# Reshaping a minibinder against a Pseudomonadaceae heme-binding protein

The target was a heme-binding protein from Pseudomonadaceae, possibly a single domain of it. Every structure here, and every gain, loss or tie, is a computed estimate rather than a measurement.

Target: MGRGLLSGLWDVEAAIYTGPAPLEDRFQLGVQRTEAVLRAARAEAERNGWAVSIAVVDTTGEPLGLLKLDGSPPDSGRCAIRKAQQATAAEQCGLVDEASLMSGTRHLRYGADAIALYVEDRCIGAVAAHGVHRSEAAQVAHAGAEAVERAG

Starting design: MLTYEEAKKLPKEERKKAYLEIAQAKYEAEKARIKELIKNGGSDEEYANAYHYYYHLGRLLRKLERQ

The two are predicted to dock like this:
């Protein structure tokens, strides 16, 4: 199967009605990155004995991968997907300002148990975990998010 | 260590090192903050702010190191 380049002209108005325009290849949340995120998040959950579901979505909210670990609560997979979709929708998919980070400014638009995924300064999607206490799910999601640049 | 406002006043060639030092210090402080939250508990907002800020600081450090 070929990995086609996204082509064509992008229209801001079309992107509003159909979701964000596709990213260039190096900014895509492809299967390698999705697997790396899920693998790292799963490892963190398993190290702690947490039975969770972990979901990865792209910038349009399309589910790219889901791991429902054995013993995770009913419906936890759909909840993880919904939380990842909320995170990617809430994140502006833009730059996190260097000045704000350096001055200690914190800006939160969604819950701790999801986090937007970045390559360089571009948001490429989100990861979320569900099925345990929010602090534990946050730890799982964060471990996944840290893996995204290693895969790229 | 300089503050961010002080580092911005440095000549362009010297800013990278100062920014790295500031970002690294904030990164380590936030790592310690997360450990404290896990041990002692915290509000949902405290958890979210800590994890999100820590993640973005890590991204900033990797960006600065590549320059």
């Amino acid at each position: 199967m070929g990995r086609g380049l996204l082509s064509g002209l992008w229209d801001v108005e079309a992107a509003i009605y159909t979701g964000p325009a596709p990213l260039e290849d190096r900014f895509q949340l492809g299967v390698q990155r999705t697997e790396a995120v899920l693998r790292a998040a799963r490892a963190e959950a398993e190290r702690n004995g947490w039975a969770v579901s972990i979901a990865v979505v792209d910038t349009t909210g399309e589910p790219l991968g889901l791991l429902k670990l054995d013993g995770s609560p009913p419906d936890s997979g759909r909840c993880a997907i919904r939380k990842a979709q909320q995170a990617t929708a809430a994140e502006q998919c833009g730059l996190v300002d260097e000045a704000s980070l350096m001055s200690g400014t914190r800006h939160l638009r969604y819950g701790a148990d999801a986090i937007a995924l970045y390559v360089e300064d571009r948001c490429i999607g989100a990861v979320a975990a569900h099925g345990v206490h929010r602090s534990e799910a946050a730890q799982v999601a964060h471990a996944g998010a840290e893996a995204v640049e290693r895969a790229g | 260590m300089l503050t961010y406002e002080e580092a911005k006043k440095l000549p362009k060639e010297e800013r990278k090192k100062a920014y790295l030092e500031i970002a690294q210090a904030k990164y380590e402080a936030e790592k310690a903050r997360i450990k404290e939250l896990i041990k002692n508990g915290g509000s949902d907002e405290e958890y979210a702010n800590a994890y999100h800020y820590y993640y973005h600081l890590g991204r900033l450090l990797r960006k600065l190191e590549r320059q």

The binder's third helix made most of the contacts, reaching across the target's Leu101, Ile115, Tyr118 and His142. From the other helices, Tyr4, Tyr19, Ile22 and Lys26 gathered around the target's Met102.

Each mutant was built on and compared with the reference, the best design up to that point. Residues numbered above 67 belong to the target, and the rest to the binder unless stated otherwise.

## Mutant 1

With D44Y+N49Q+Y54L, computed binding went up. Tyr44 gave up aspartate's salt bridge to Arg134 but lay against both that residue and Gly111. Gln49 stayed beside Arg106, Leu54 stayed on His142, and Arg62 gained a salt bridge to Glu146. The credit could not be divided, and all three replacements entered the reference.

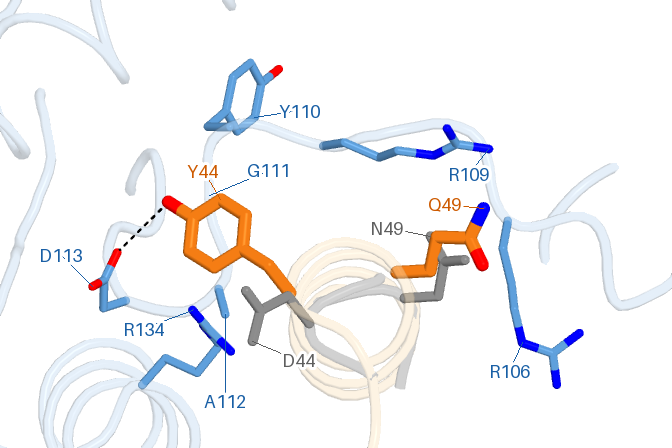
D44Y and N49Q near the target's Arg106, Gly111 and Arg134, with old side chains gray, new ones orange and target residues blue. Dashes in these pictures mark polar contacts in a single prediction; the text counts only contacts that most of the models share.

## Mutant 2

Y51F+H56Q made the design more likely to bind, by the model. Phe51 kept tyrosine's contacts with Ala138, Gln139 and His142 and added Ala112, suggesting the hydroxyl was dispensable. Gln56 retained only Leu101, while neighboring Tyr55 gained a hydrogen bond to the Ala116 backbone. Both replacements were kept.

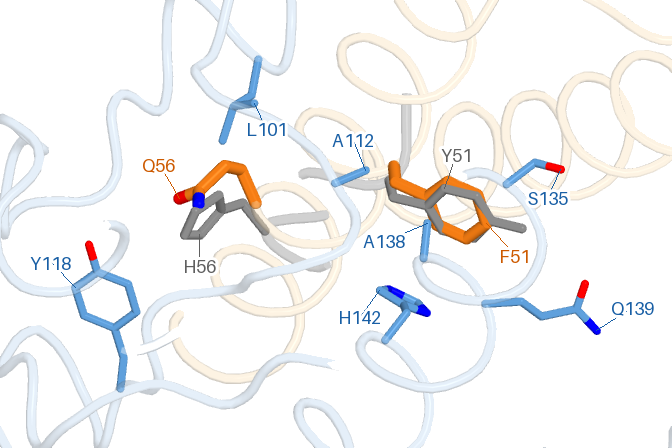
Y51F and H56Q with the target's Leu101, Ala138, Gln139 and His142.

## Mutant 3

Computed binding went down with L54Y+R59L. Tyr54 had no lasting hold on His142. Leu59 lay against Leu95 and Tyr118 but could not supply arginine's salt bridge to Asp121 or its hydrogen bond to the Gly94 backbone. Either change may have been costly, and the reference stood.

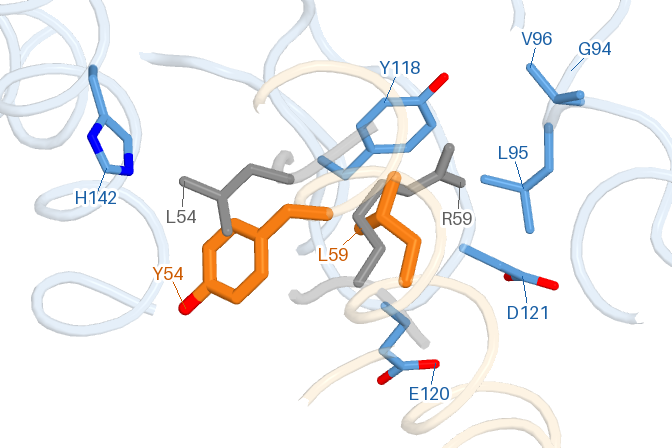
R59L and L54Y with the target's Gly94, Tyr118, Asp121 and His142.

## Mutant 4

E30Q+L64I was far less likely to bind, by the model, and no reliable placement emerged. Glu30 had paired with Arg106, a salt bridge that neutral glutamine cannot make, while Leu64 had only grazed Glu98 and Met102. Those contacts alone hardly explain so large a drop.

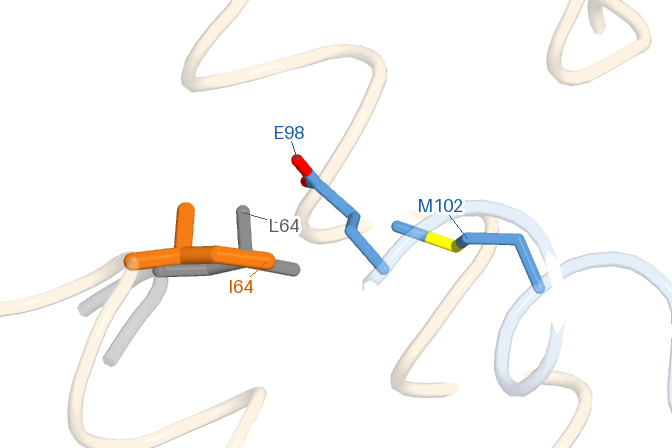
L64I beside the target's Glu98 and Met102.

## Mutant 5

For I38H+R59Y, computed binding fell. His38, like isoleucine, stayed at the fringe. Tyr59 reached Leu95, Tyr118 and Glu149 and hydrogen-bonded to Asp121, but the salt bridge was gone. Broad contact may be a poor substitute for charge here.

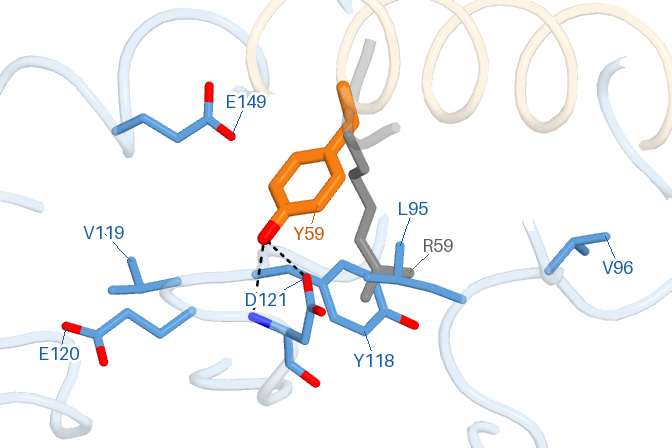
R59Y among the target's Leu95, Tyr118, Asp121 and Glu149.

## Mutant 6

A23L+K26E+Y44Q sent computed binding sharply down, leaving the binder's position uncertain. Ala23 and Lys26 had sat by Met102, with the lysine bonded to its backbone, and Tyr44 had bonded to Ala112 and Asp113. Both areas changed together, so the cause remained open.

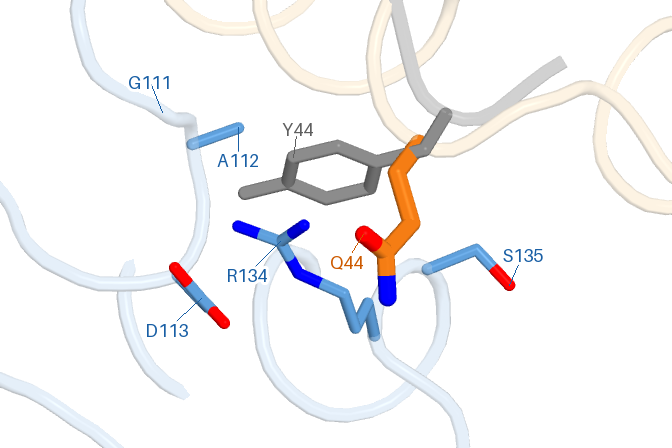
Y44Q laid onto the earlier pose, near the target's Ala112, Asp113 and Arg134.

## Mutant 7

Y19H+R59H+R66K left the design less likely to bind, by the model. The binder shifted, though His19 still met Met102. His59 bonded to the Glu120 backbone without a salt bridge to Asp121, and Lys66 lost arginine's pairing with Glu149. Weaker charge pairing is a plausible cause.

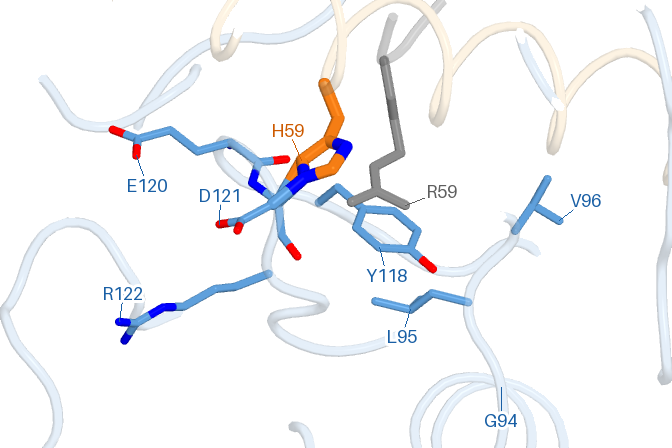
R59H near the target's Tyr118, Glu120 and Asp121.

## Mutant 8

With E30R+L57D+R59K, computed binding dropped steeply, and the model found no convincing arrangement. Arg30 put a positive charge where glutamate had paired with Arg106, and Asp57 brought a negative one near nonpolar Leu101. Lys59 preserved its charge, but its own effect could not be separated.

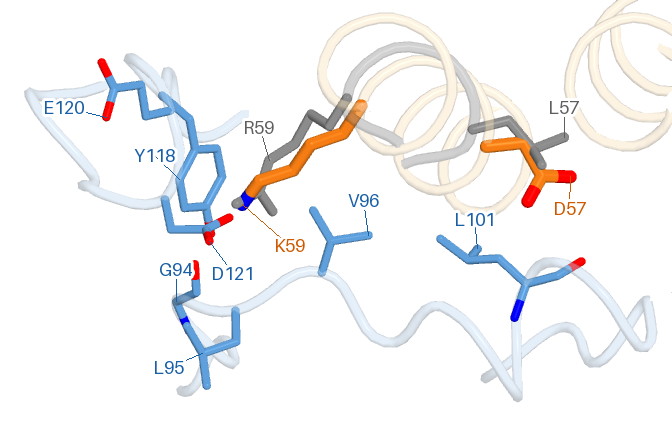
R59K and L57D laid onto the earlier pose, with the target's Leu101, Tyr118 and Asp121.

## Mutant 9

Y47I+Y53L raised computed binding. Ile47 stayed against Ser135. Leu53 lost tyrosine's hydrogen bond to the Leu101 backbone and only brushed Leu101, Arg106 and Tyr110. Elsewhere, Tyr44 gained a bond to His133, while Glu30 lost its salt bridge. These mixed changes did not clearly explain the gain, but the mutant became the reference.

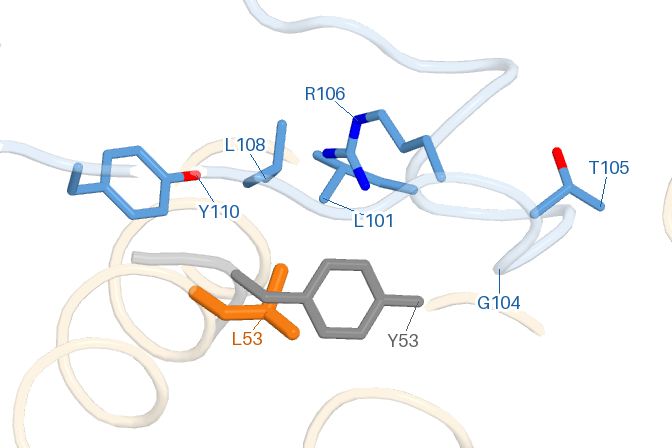
Y53L among the target's Leu101, Arg106 and Tyr110.

## Mutant 10

By the model, Q49E+L54Y+L64R was much less likely to bind, and its placement was unreliable. Gln49 had bonded to the Tyr110 backbone, Leu54 had rested on His142, and Leu64 had skimmed Glu98. Glutamate lacks glutamine's hydrogen-bond donor, which may have mattered, and Tyr54 again appeared in a losing combination.

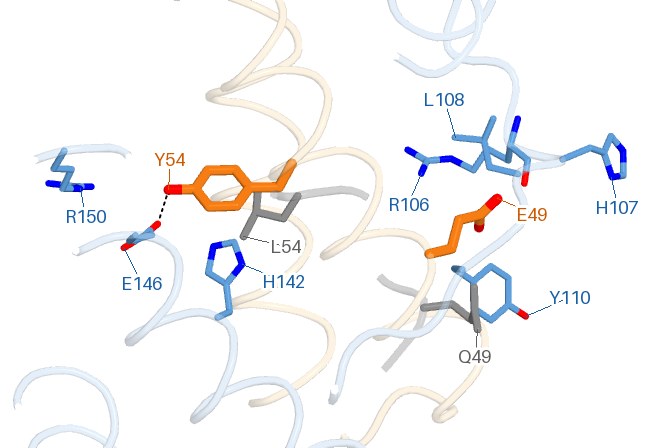
Q49E and L54Y with the target's Tyr110 and His142.

## Mutant 11

Computed binding plunged with Y4W+L60F+K63A, and the complex was not dependably predicted. Tyr4 had covered Ala99, Met102 and Ser103, while Leu60 had fitted against Val96, Glu98 and Leu101. Larger rings may have crowded this surface, and Ala63 could not keep lysine's salt bridge to Glu98.

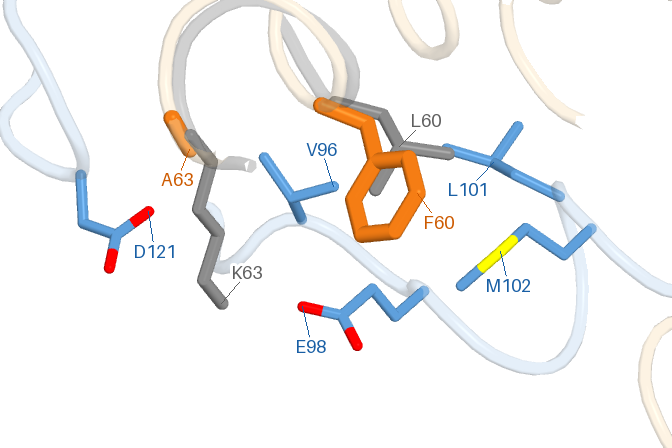
L60F and K63A laid onto the earlier pose, near the target's Val96, Glu98 and Leu101.

## Mutant 12

Y4M+L54I also took computed binding far down, with no trustworthy fit. Methionine removed the ring beside Met102, and isoleucine, which suits helices less well than leucine, changed the shape facing His142. Both are nonpolar, so hydrophobicity alone seemed insufficient at one or both sites.

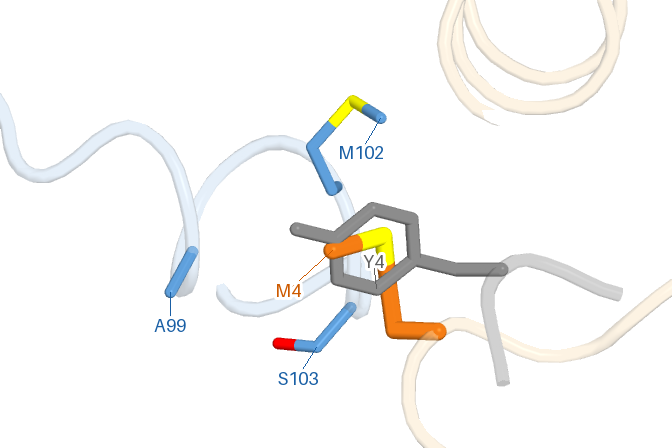
Y4M beside the target's Ala99, Met102 and Ser103.

## Mutant 13

The model rated Y4I+H52S+L60E far less likely to bind and could not place it securely. Tyr4's ring was again missing, and Glu60 put an acid near Glu98. Serine may also have been too short to reproduce His52's bonds to the Ala112 and Ala114 backbones.

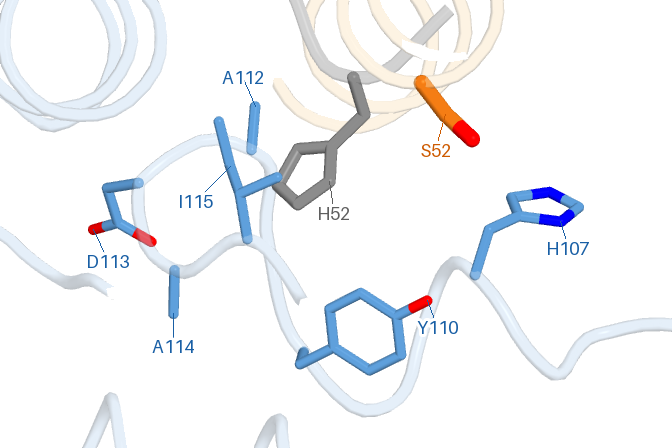
H52S near the target's Tyr110, Ala112, Ala114 and Ile115.

## Mutant 14

With K26N+I38K+Y44D, computed binding rose. Where lysine had simply leaned on Met102, Asn26 hydrogen-bonded to the backbones of Leu101 and Met102. Lys38 turned a glancing contact with Gln139 into a hydrogen bond. Position 44 returned to aspartate, trading a bond to His133 for one to Ser135. These polar contacts probably helped collectively, and all three replacements joined the reference.

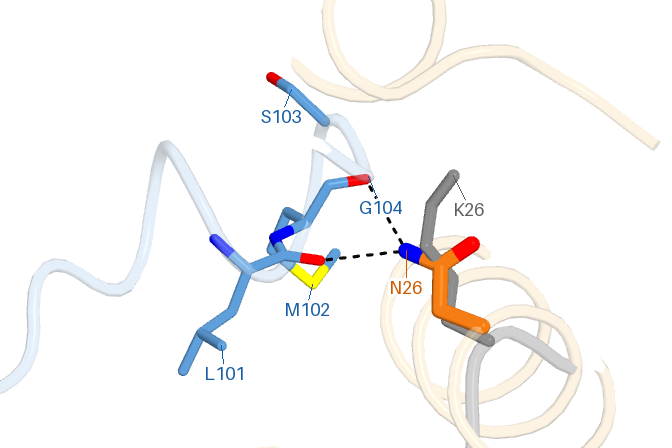
K26N beside the target's Leu101 and Met102.

## Mutant 15

N26D+H52F+Q56V lowered computed binding greatly. The binder moved: Tyr4 and Tyr19 left Met102 for the target's Val12, and Asp26 landed by the target's Leu5. Phe52 exchanged Tyr110 for Leu108, and Val56 lost Val96 and Leu101. Aspartate's side chain cannot donate asparagine's hydrogen bonds, which may have contributed.

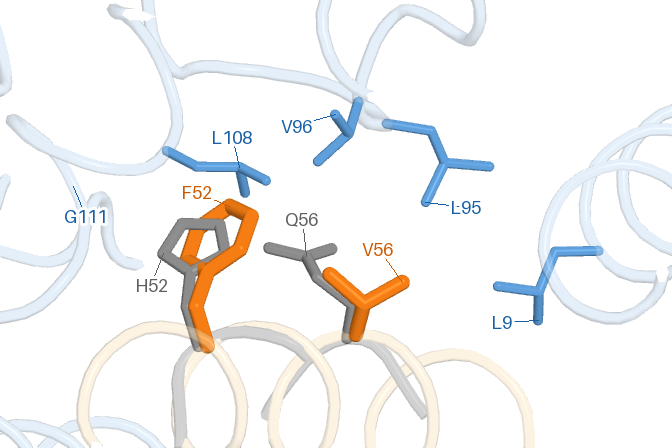
H52F and Q56V, with the old binder laid onto the new pose, near the target's Leu9, Leu95 and Leu108.

## Mutant 16

N26K+L54Q+Y55R was much less likely to bind, by the model. Lys26 lost asparagine's backbone bonds, and Gln54 scarcely reached His142. Arg55 gained a salt bridge to Glu149 and a bond to Ala116, but gave up tyrosine's contact with Ala145 and its bond to the Tyr118 backbone. The gains apparently fell short of the losses.

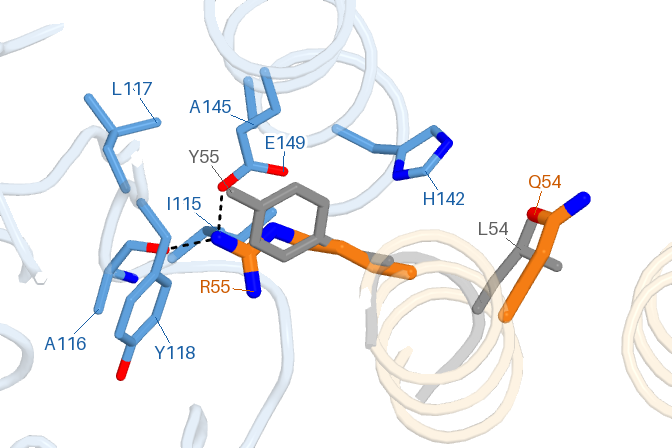
Y55R and L54Q with the target's Ile115, Tyr118, His142 and Glu149.

## Mutant 17

A23E alone brought computed binding down. Alanine had sat at the edge of Met102, whereas glutamate made no persistent contact. Tyr19 and Ile22 also lost Met102, and Tyr4 lost Ala99, suggesting that the larger, charged side chain unsettled this nonpolar cluster.

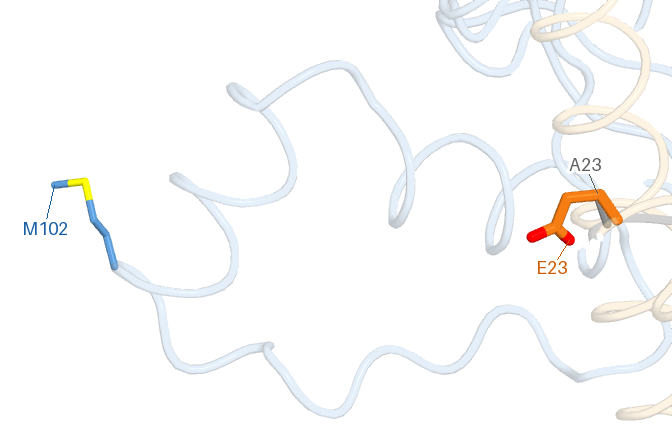
A23E beside the target's Met102.

## Mutant 18

H52N alone made the design more likely to bind, by the model. In this reference, His52 touched Tyr110 but no longer bonded to the nearby backbone. Asn52 kept that contact and hydrogen-bonded to the backbones of Ala112 and Ala114, while Tyr55 gained Leu117. The compact amide probably suited this loop better, and it was carried forward.

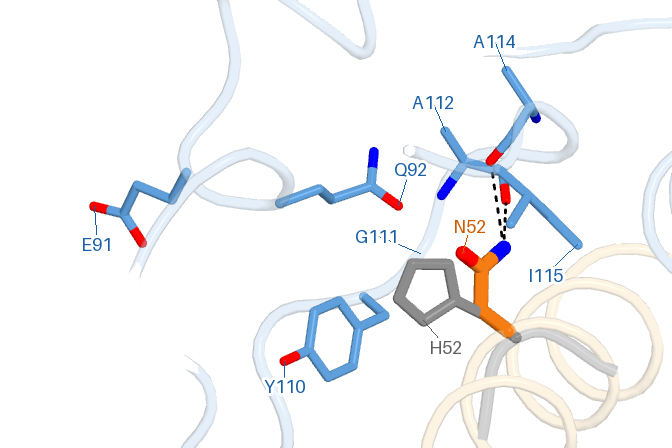
H52N near the target's Tyr110, Ala112 and Ala114.

## Mutant 19

With L60D, computed binding declined. Asp60 kept Leu101 and formed a salt bridge to Arg106, but lost Glu98 and Met102. Tyr19 and Ile22 came away from Met102 too. The new charge pair seemed not to repay the lost nonpolar contact.

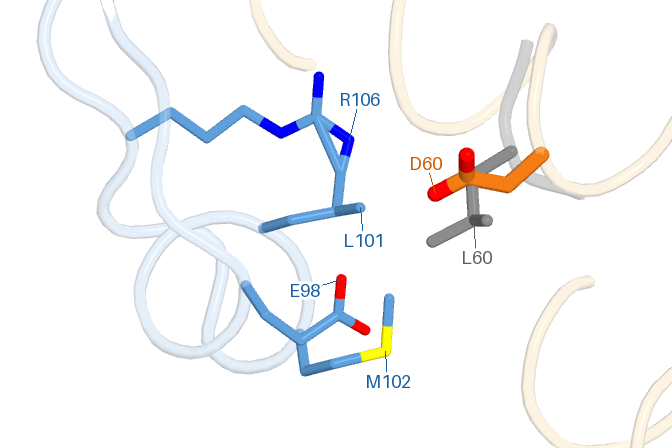
L60D among the target's Glu98, Leu101, Met102 and Arg106.

## What this target wants from a binder

The best design was mutant 18, which also carried the changes from mutants 1, 2, 9 and 14. Its interface was confidently modelled, and its computed binding was far above the start's.

Final design: MLTYEEAKKLPKEERKKAYLEIAQANYEAEKARIKELKKNGGSDEEIAQAFNLLYQLGRLLRKLERQ

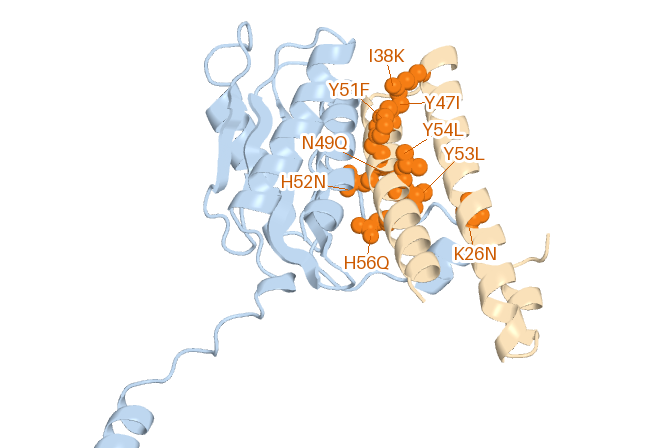
The final complex, with the target pale blue, the binder pale orange and side chains that differ from the start as orange spheres.

The predictions favor nonpolar cover around the target's Leu101 and Met102, supplied by Tyr4, Tyr19, Ile22 and Leu60, with a small alanine at 23. Along the third helix, they favor Phe51 and Leu54 against His142, and Tyr55 against Ile115, Leu117 and Ala145.

Exposed target backbone appears to suit short amides: Asn52 at Ala112 and Ala114, and Asn26 at Leu101 and Met102. Lys38 and Asp44 add hydrogen bonds to Gln139 and Ser135. The acidic Glu98, Asp121 and Glu149 are met by positive charges from Arg59, Arg62 and Lys63.

Single replacements give the clearest guidance: use asparagine at 52, and avoid acids at 23 and 60. The predictions also argue for keeping Tyr4, Leu54 and Arg59, since every mutant that replaced one fared worse, although each carried other changes too.